# A nanobody against the arginine-rich face of an XRE family regulator

This site asks a binder to deal with opposite charges at close quarters. On the target, an XRE family transcriptional regulator from Actinomycetes, arginine-laden strands and loops lie beside a helix that exposes glutamates along with a leucine and a tryptophan. Covering such a surface strips water from charged groups, which then need other partners.

The target sequence is: MNERLRRSMHRAGHDIASLAEAVGVSSKSVERWLTGSAPYPRTRFKVAALVGMDEGYLWPDSVDGASLAGAEIVSIYPRRNDVPGDLWTDLLRSTERNVDLLAFAGLFLTEEHSEWLPTLARKADGDVRVRLLLGDPDGIQLAARDTEYRICGGVAGRVSAVLSYYKNDMPDSVEIRLHDTPLYNSIYRFDDDIVINTHAYGLLAAYTPTMHIRRMDGAYFNTYLESFERVWGASRAVERDAR

The starting nanobody is: QVQLVESGGGLVQAGGSLRLSCAASGRISSNNPMGWYRQAPGKQRELVAAIFSDEYSQYGDFVKGRFTISRGNAKNTVYLQMNSLSVEDTAVYYCAAASPSATYAEILSGKGIDYWGQGTQVTVSS

A model of the two together, with the target as the first chain:
Amino acid sequence: MNERLRRSMHRAGHDIASLAEAVGVSSKSVERWLTGSAPYPRTRFKVAALVGMDEGYLWPDSVDGASLAGAEIVSIYPRRNDVPGDLWTDLLRSTERNVDLLAFAGLFLTEEHSEWLPTLARKADGDVRVRLLLGDPDGIQLAARDTEYRICGGVAGRVSAVLSYYKNDMPDSVEIRLHDTPLYNSIYRFDDDIVINTHAYGLLAAYTPTMHIRRMDGAYFNTYLESFERVWGASRAVERDAR
Amino acid sequence: QVQLVESGGGLVQAGGSLRLSCAASGRISSNNPMGWYRQAPGKQRELVAAIFSDEYSQYGDFVKGRFTISRGNAKNTVYLQMNSLSVEDTAVYYCAAASPSATYAEILSGKGIDYWGQGTQVTVSS
């Protein structure tokens, strides 16, 4: 007996016949669901929407990790350049706890969003933990990426420019580290929101797929956060200039 | 001046539980990784648990899921929940605060620790 489904139907004003009609199945199918069988995934989604409940609530043993992970995807953009410009600044402005950035340079944030640096500084002064994990300009992996792009040293120059901005313009509480990893994904985390820019061989980051994920205890958010932590923990802090 | 003050140690029967607390004063913030180490008589100090962020922690191999490290709401307090204790867990337990700039490997090996507490005795009787 699926008591969660039965109670949820009652709360939403559905009986067996009315739910069956709304879903487009026989009343026998709904009866089987109430006696313990689970609908196929697409039908589970439709039923959950009709009774105003989450699939995981109604079928805790039948919902797999793929369904929970899919619910974490807020938006998919074909290219990073397709991400609305105000999404970056809106996510930063709403941050209350953590900003975590993993990239080689992430130069677009400092060049295309004039409020990025001042807003980030205010967040760091307001007790938001800010961690910047940038590519080592002298690293093997950044050099390999330059070779892959066939643009002769351009990535190292971008990292040096970005490091200058952050070292000079940020409060001392902002933590900056350099990494020498292949950078399979750039990661831009704002509390429970993560924006992931996936690398595709030979294509510049501006033109590769980008995904906005919101934490809902599925696998996607936690996977990328753990990846960030592993790179962070293997890296050393960048020394700041004395004045 | 930074001080780390442990509490919650004592005598417990095998199979029992204890919760250790560590309160940090001074310039310790959520940016400082914190941890617990232990030292039994005649043995070297060893990692019990380290917390690097609210969402990321590591444990010594002997813990085997029995202990949980957490950070308090104030972020300058760290806890160690110890369950299923055995006689082999008898030791002095030390709270530690690491440099924010240290690598995780340095911290896990006991390097990169800027501050140590005085220690609290945990004794597990059979």

Numbering is sequential along each chain and follows no antibody scheme. All structures and shifts in binding here come from computation, with nothing measured at the bench. Each mutant is made from the best design so far, the incumbent, and judged against it.

## CDR1 beside the target's strands

N31E changes a CDR1 asparagine that lies against the target's Arg129 and hydrogen-bonds to it. Against the incumbent, predicted binding is weaker. The mutant cannot be placed reliably, so its contacts are unknown. Glutamate might seem a natural partner for arginine, but its extra length or the target's nearby Glu175 may work against it.

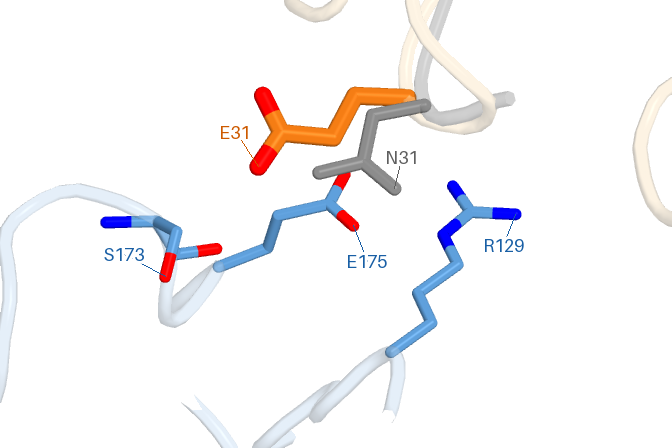
N31E is shown with the old side chain in gray, the new one in orange, and target residues Arg129, Ser173 and Glu175 in blue. Here and below, any dashes link polar atoms that lie close in one sampled model; a bond that most other predictions lack is treated as absent in the text.

## CDR2 and CDR3 along the helix

Y56K puts lysine in place of a CDR2 tyrosine that rests on Glu226 and Glu229 of the target's helix. Should this change be made, recognition of the target is expected to deteriorate sharply. No dependable binding geometry emerges. Lysine complements the glutamates in charge, but a flexible chain is probably a poor substitute for the broad face of a ring.

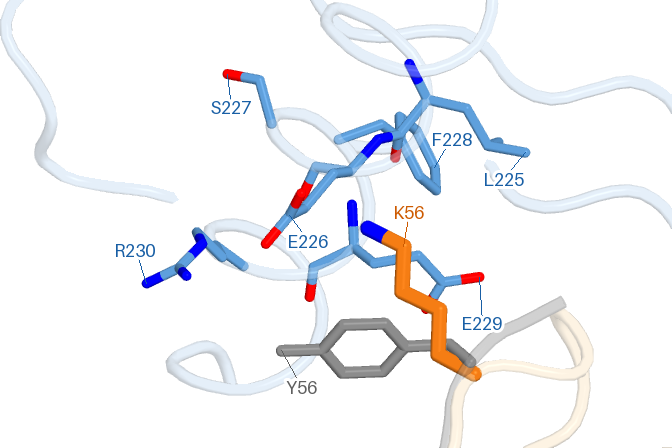
Y56K is laid onto the incumbent's pose, beside target residues Leu225 through Arg230.

Next door, the binder's Glu55 forms salt bridges with the target's Arg189 and Arg215 and leans on its Leu225. It would seem that changing it to serine, E55S, leaves predicted affinity far lower. The docking becomes uncertain, plausibly because serine has neither the charge nor the reach to engage those arginines.

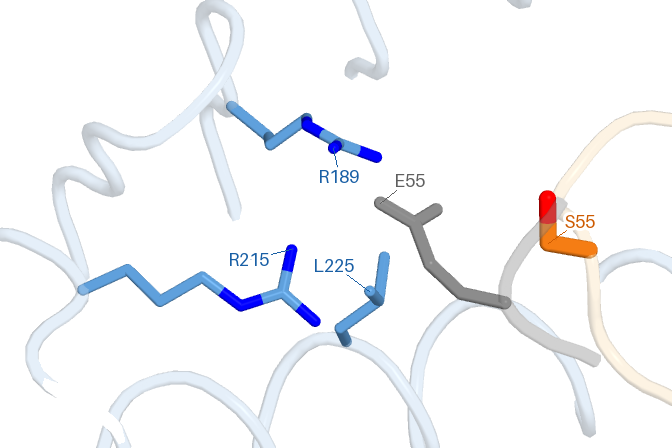
E55S is overlaid on the incumbent's pose, with target residues Arg189, Arg215 and Leu225.

S53V changes the CDR2 serine that hydrogen-bonds to the target's Glu229. Compared with the incumbent, modelled binding is far weaker. There is no trustworthy complex to inspect, but valine removes the hydroxyl and adds branched bulk, and either could be the trouble.

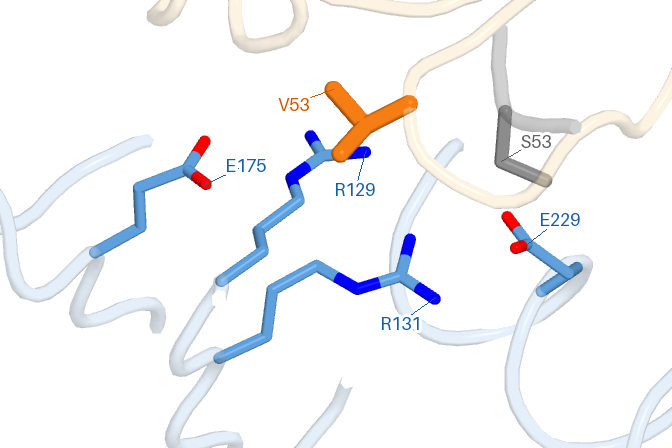
S53V is superposed on the incumbent's pose, among target residues Arg129, Arg131, Glu175 and Glu229.

In CDR3, Y104H replaces a tyrosine that lies across the target's Glu229, Trp232 and Gly233, hydrogen-bonding to Glu229 and, backbone to backbone, to Gly233. With this change, recognition is predicted to deteriorate greatly. The nanobody's position is left in doubt. Histidine is aromatic too, but is presumably too short to cover the tryptophan and still reach the glutamate.

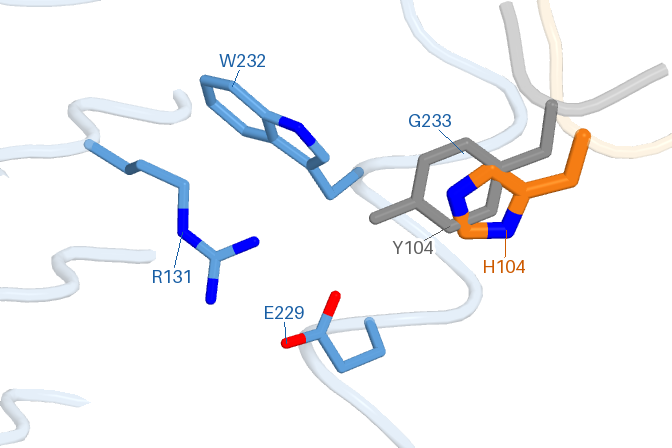
Y104H is shown with target residues Arg131, Glu229, Trp232 and Gly233.

Y56F takes only the hydroxyl from the binder's tyrosine over the target's Glu226 and Glu229. This appears to leave computed affinity lower, though less drastically than lysine does. The mutant has no well-defined placement. Keeping the ring probably counts for something, while the tyrosine's contacts, which include no hydrogen bond, do not explain why the hydroxyl matters.

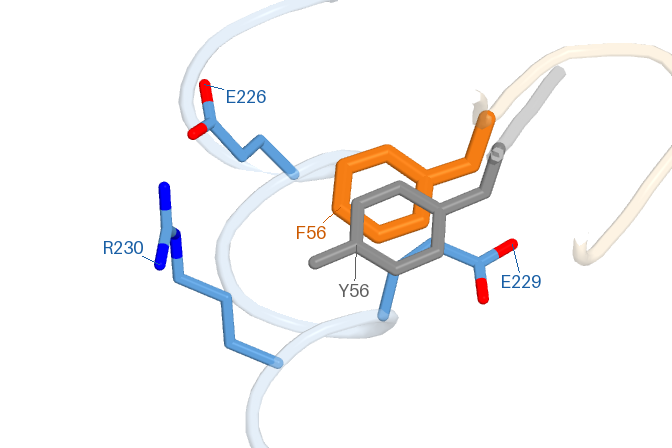
Y56F is shown beside target residues Glu226, Glu229 and Arg230.

E55D shortens by one methylene the binder's acid that pairs with the target's Arg189 and Arg215 and touches its Leu225. Relative to the incumbent, predicted binding is much weaker. No reliable arrangement results. Since aspartate fares badly just as serine does, charge alone seems insufficient, and the carboxylate probably has to be held out at glutamate's length.

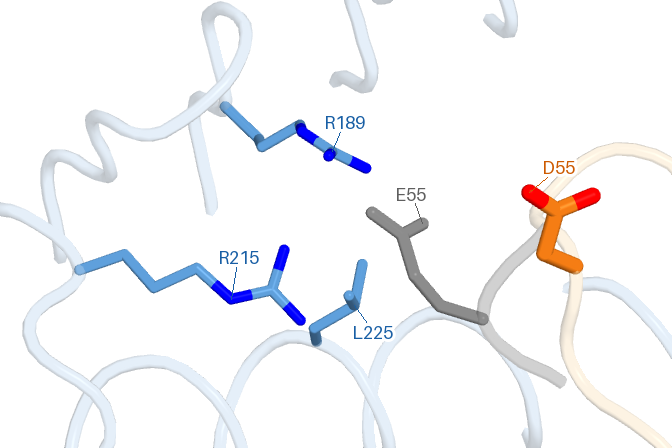
E55D is laid onto the incumbent's pose, near target residues Arg189, Arg215 and Leu225.

S53F exchanges the binder's serine, with its hydrogen bond to the target's Glu229, for an aromatic ring. Should phenylalanine go here, recognition is expected to fall off steeply. The complex is too uncertain to read, but a large nonpolar group is likely to be both cramped and poorly matched among charged neighbours.

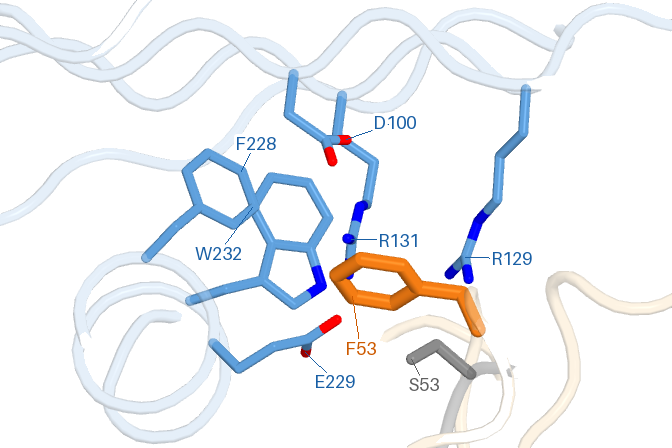
S53F is overlaid on the incumbent's pose, with target residues including Arg131, Phe228, Glu229 and Trp232.

S53E puts an acid in place of the same hydrogen-bonding serine. It would seem that this leaves modelled affinity far lower. Again no pose can be trusted. Repulsion from the target's Glu229 may contribute, but what glutamate shares with valine and phenylalanine is greater size and the missing hydroxyl. The starting design remains the incumbent.

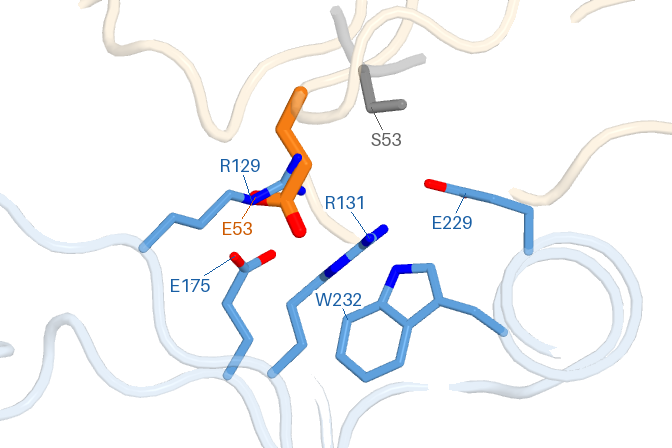
S53E is superposed on the incumbent's pose, among target residues Arg129, Arg131, Glu175, Glu229 and Trp232.

## CDR3 and CDR1 at the edges of the site

A102Y enlarges a CDR3 alanine whose backbone hydrogen-bonds to the target's Arg177. Against the incumbent, predicted binding is stronger, and the change is carried forward. Tyr102 keeps the backbone bond and adds no steady contact, while the binder's Thr103 stops resting on the target's Arg236. The contacts do not explain the gain, although an effect on the loop's shape is conceivable.

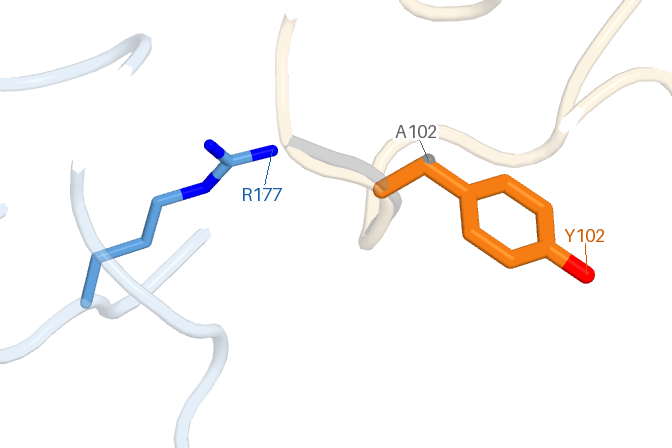
A102Y is shown with target residue Arg177.

In CDR1, S30R replaces a serine that only grazes the target's Arg129. With this change, recognition is predicted to improve, and the mutant becomes the incumbent. Arg30 lies along the target's Arg97 despite their like charges, and hydrogen-bonds to its Asn98 and to the backbone of its Arg97 and Asp127.

The binder's neighbouring residues adjust. Asn31 trades its hydrogen bond to the target's Arg129 for one to the backbone of target Ser173, Asp54 gains one to target Asn98, and Glu55 comes close to the like-charged target Glu229. The benefit probably comes from a polar side chain long enough to reach the target's loop backbone.

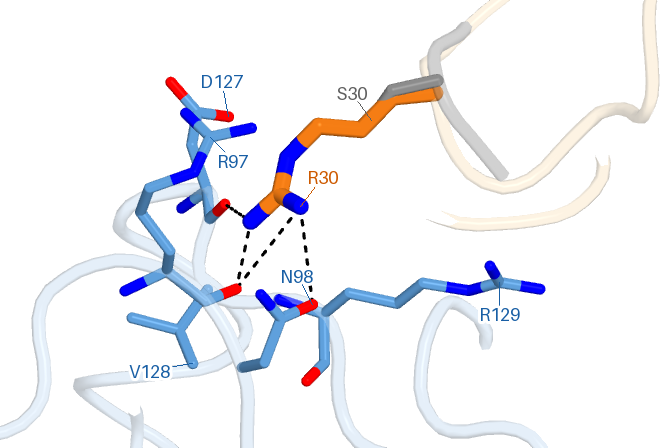
S30R is shown with target residues Arg97, Asn98, Asp127, Val128 and Arg129.

T103R changes a CDR3 threonine that now merely brushes the target's Arg177 and its stretch from Gly233 to Arg236. This appears to leave computed affinity higher, so Arg103 joins Tyr102 and Arg30 in the incumbent. The arginine settles against the target's Ala234 and hydrogen-bonds to its backbone. Elsewhere the binder's Asn31 loses contact with target Ser173 and Glu175, and the binder's Ser101 loses a backbone bond with target Ala237. Exposed carbonyls at the end of a helix suit a positive donor, which may outweigh those losses.

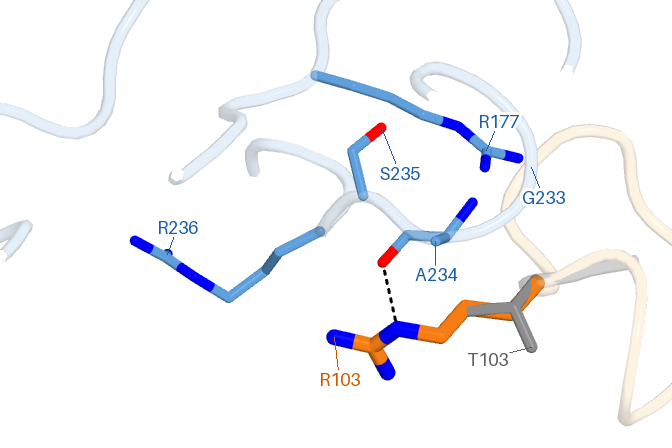
T103R is shown with target residues Arg177 and Gly233 through Arg236.

## The CDR2 turn

S53R puts a long, basic side chain where the binder's serine hydrogen-bonds to the target's Glu229. Compared with the incumbent, modelled binding is far weaker. The mutant finds no convincing seat on the target, even though its charge complements the glutamate. With nonpolar, acidic and basic replacements all faring badly, the likeliest requirement is small size, the hydroxyl, or both.

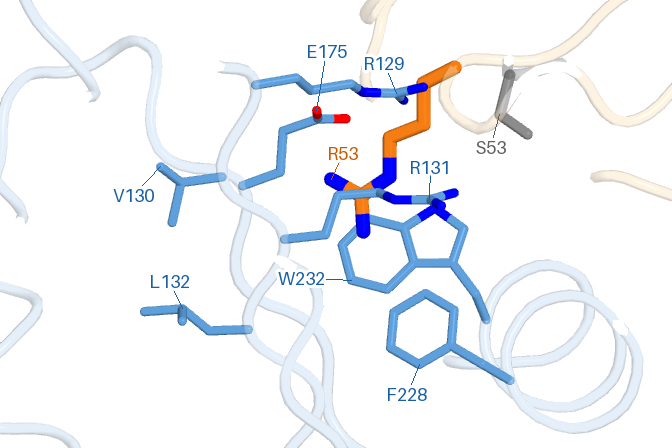
S53R is laid onto the incumbent's pose, with target residues including Arg129, Arg131, Glu175, Phe228 and Trp232.

D54Y replaces the binder's aspartate that forms a salt bridge with the target's Arg97 and a hydrogen bond with its Asn98. Should this change be made, recognition is expected to deteriorate, so Asp54 stays. The tyrosine makes no lasting contact with the target, and the binder's Arg30 also loses its bond to Asn98. The acid may help the binder's Arg30 and the target's Arg97 tolerate each other.

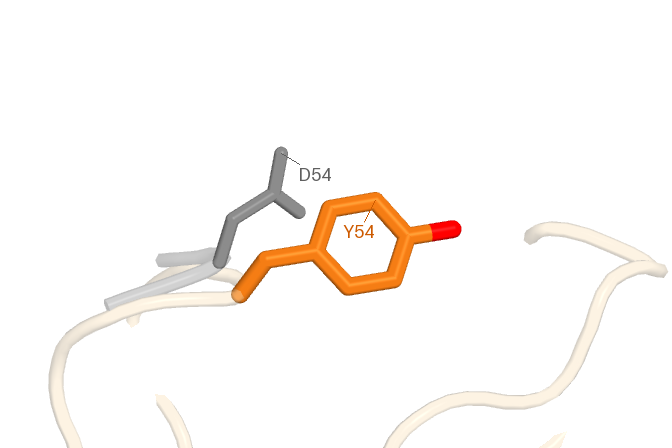
D54Y is shown with the old binder laid onto the new pose, and no target residue close enough to be drawn.

## CDR3 and CDR1 facing the target's loops

R103H changes the binder's arginine that lies on the target's Ala234 and bonds to its backbone. It would seem that this leaves predicted affinity lower, and Arg103 is retained. Histidine bonds to the backbone of the target's Ser235 instead, and the backbone of the binder's Ser101 gains a bond to target Arg177. Like threonine, histidine is shorter than arginine and makes no firm contact with Ala234, which may be what matters.

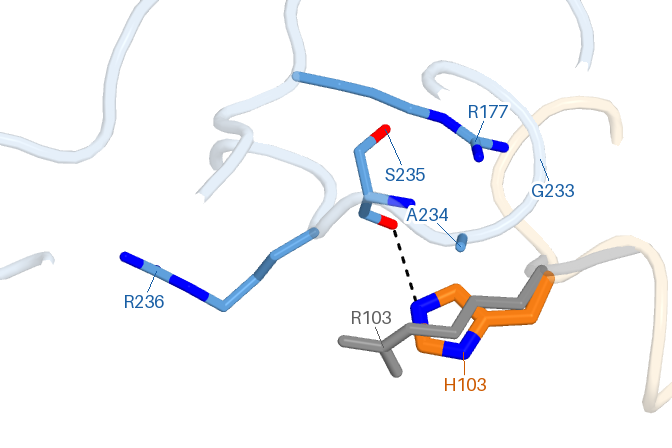
R103H is shown beside target residues Arg177 and Gly233 through Arg236.

R30Q puts a neutral amide in place of the CDR1 arginine that bonds to the target's Asn98 and the backbone of its Arg97 and Asp127, close to Arg97's positive charge. Against the incumbent, predicted binding is about equivalent, and the change is not carried forward. Gln30 keeps the bond to Asp127 and rests on the target's Arg129. The binder's Asn31 shifts from target Arg129 to target Ser173 and Glu175, and the binder's Asp54 loses its bond to Asn98. Positive charge thus seems dispensable here, and the shared reach to Asp127 may be the useful feature.

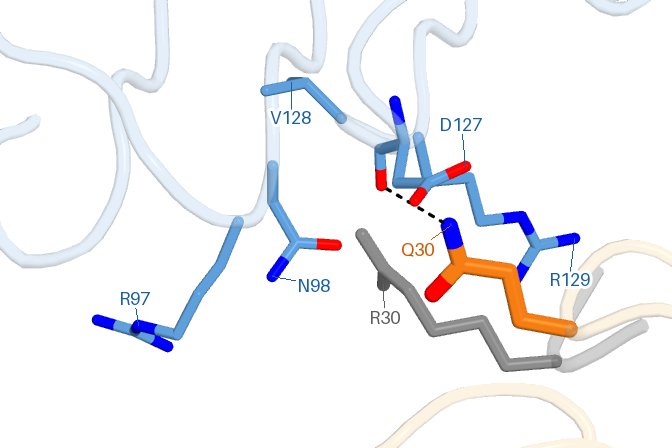
R30Q is shown with target residues Arg97, Asn98, Asp127, Val128 and Arg129.

## The interface as a whole

The best design of the series carries S30R, A102Y and T103R. Its predicted binding is far better than that of the starting nanobody, and its interface is modelled with confidence.

Its sequence is: QVQLVESGGGLVQAGGSLRLSCAASGRISRNNPMGWYRQAPGKQRELVAAIFSDEYSQYGDFVKGRFTISRGNAKNTVYLQMNSLSVEDTAVYYCAAASPSYRYAEILSGKGIDYWGQGTQVTVSS

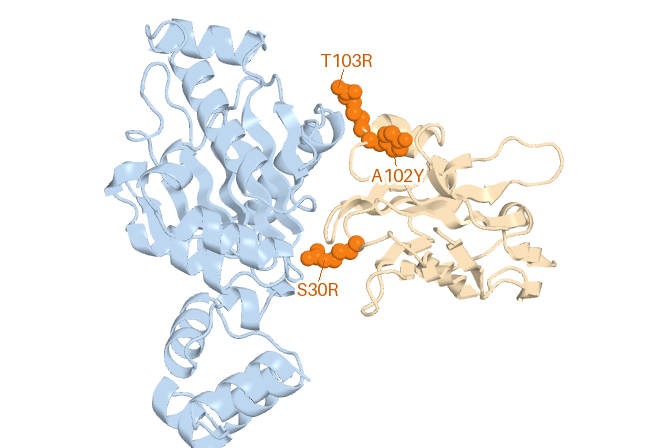
The whole final complex is shown with the target in pale blue, the binder in pale orange, and the side chains that differ from the start as orange spheres.

The predictions favor a binder whose core closely fits the target's helix and the arginines beside it. On the nanobody, that means a small hydroxyl side chain at 53 for the target's Glu229, a full-length glutamate at 55 for its Arg189 and Arg215, and tyrosines at 56 and 104 to lie along the helix. Around that core they favor Asn31 beside the target's Arg129, Asp54 facing its Arg97, and Tyr102, for reasons the contacts leave open. Long hydrogen-bond donors that reach target backbone suit the edges: arginine or glutamine at binder position 30, and arginine at 103.

The predictions weigh against enlarging the binder's Ser53, shortening Glu55, trimming or replacing either core tyrosine, and putting glutamate at 31, tyrosine at 54 or histidine at 103. They also discourage choosing a residue just because its charge opposes a neighbour's, since on this surface length and shape appear to decide whether a charge is of any use.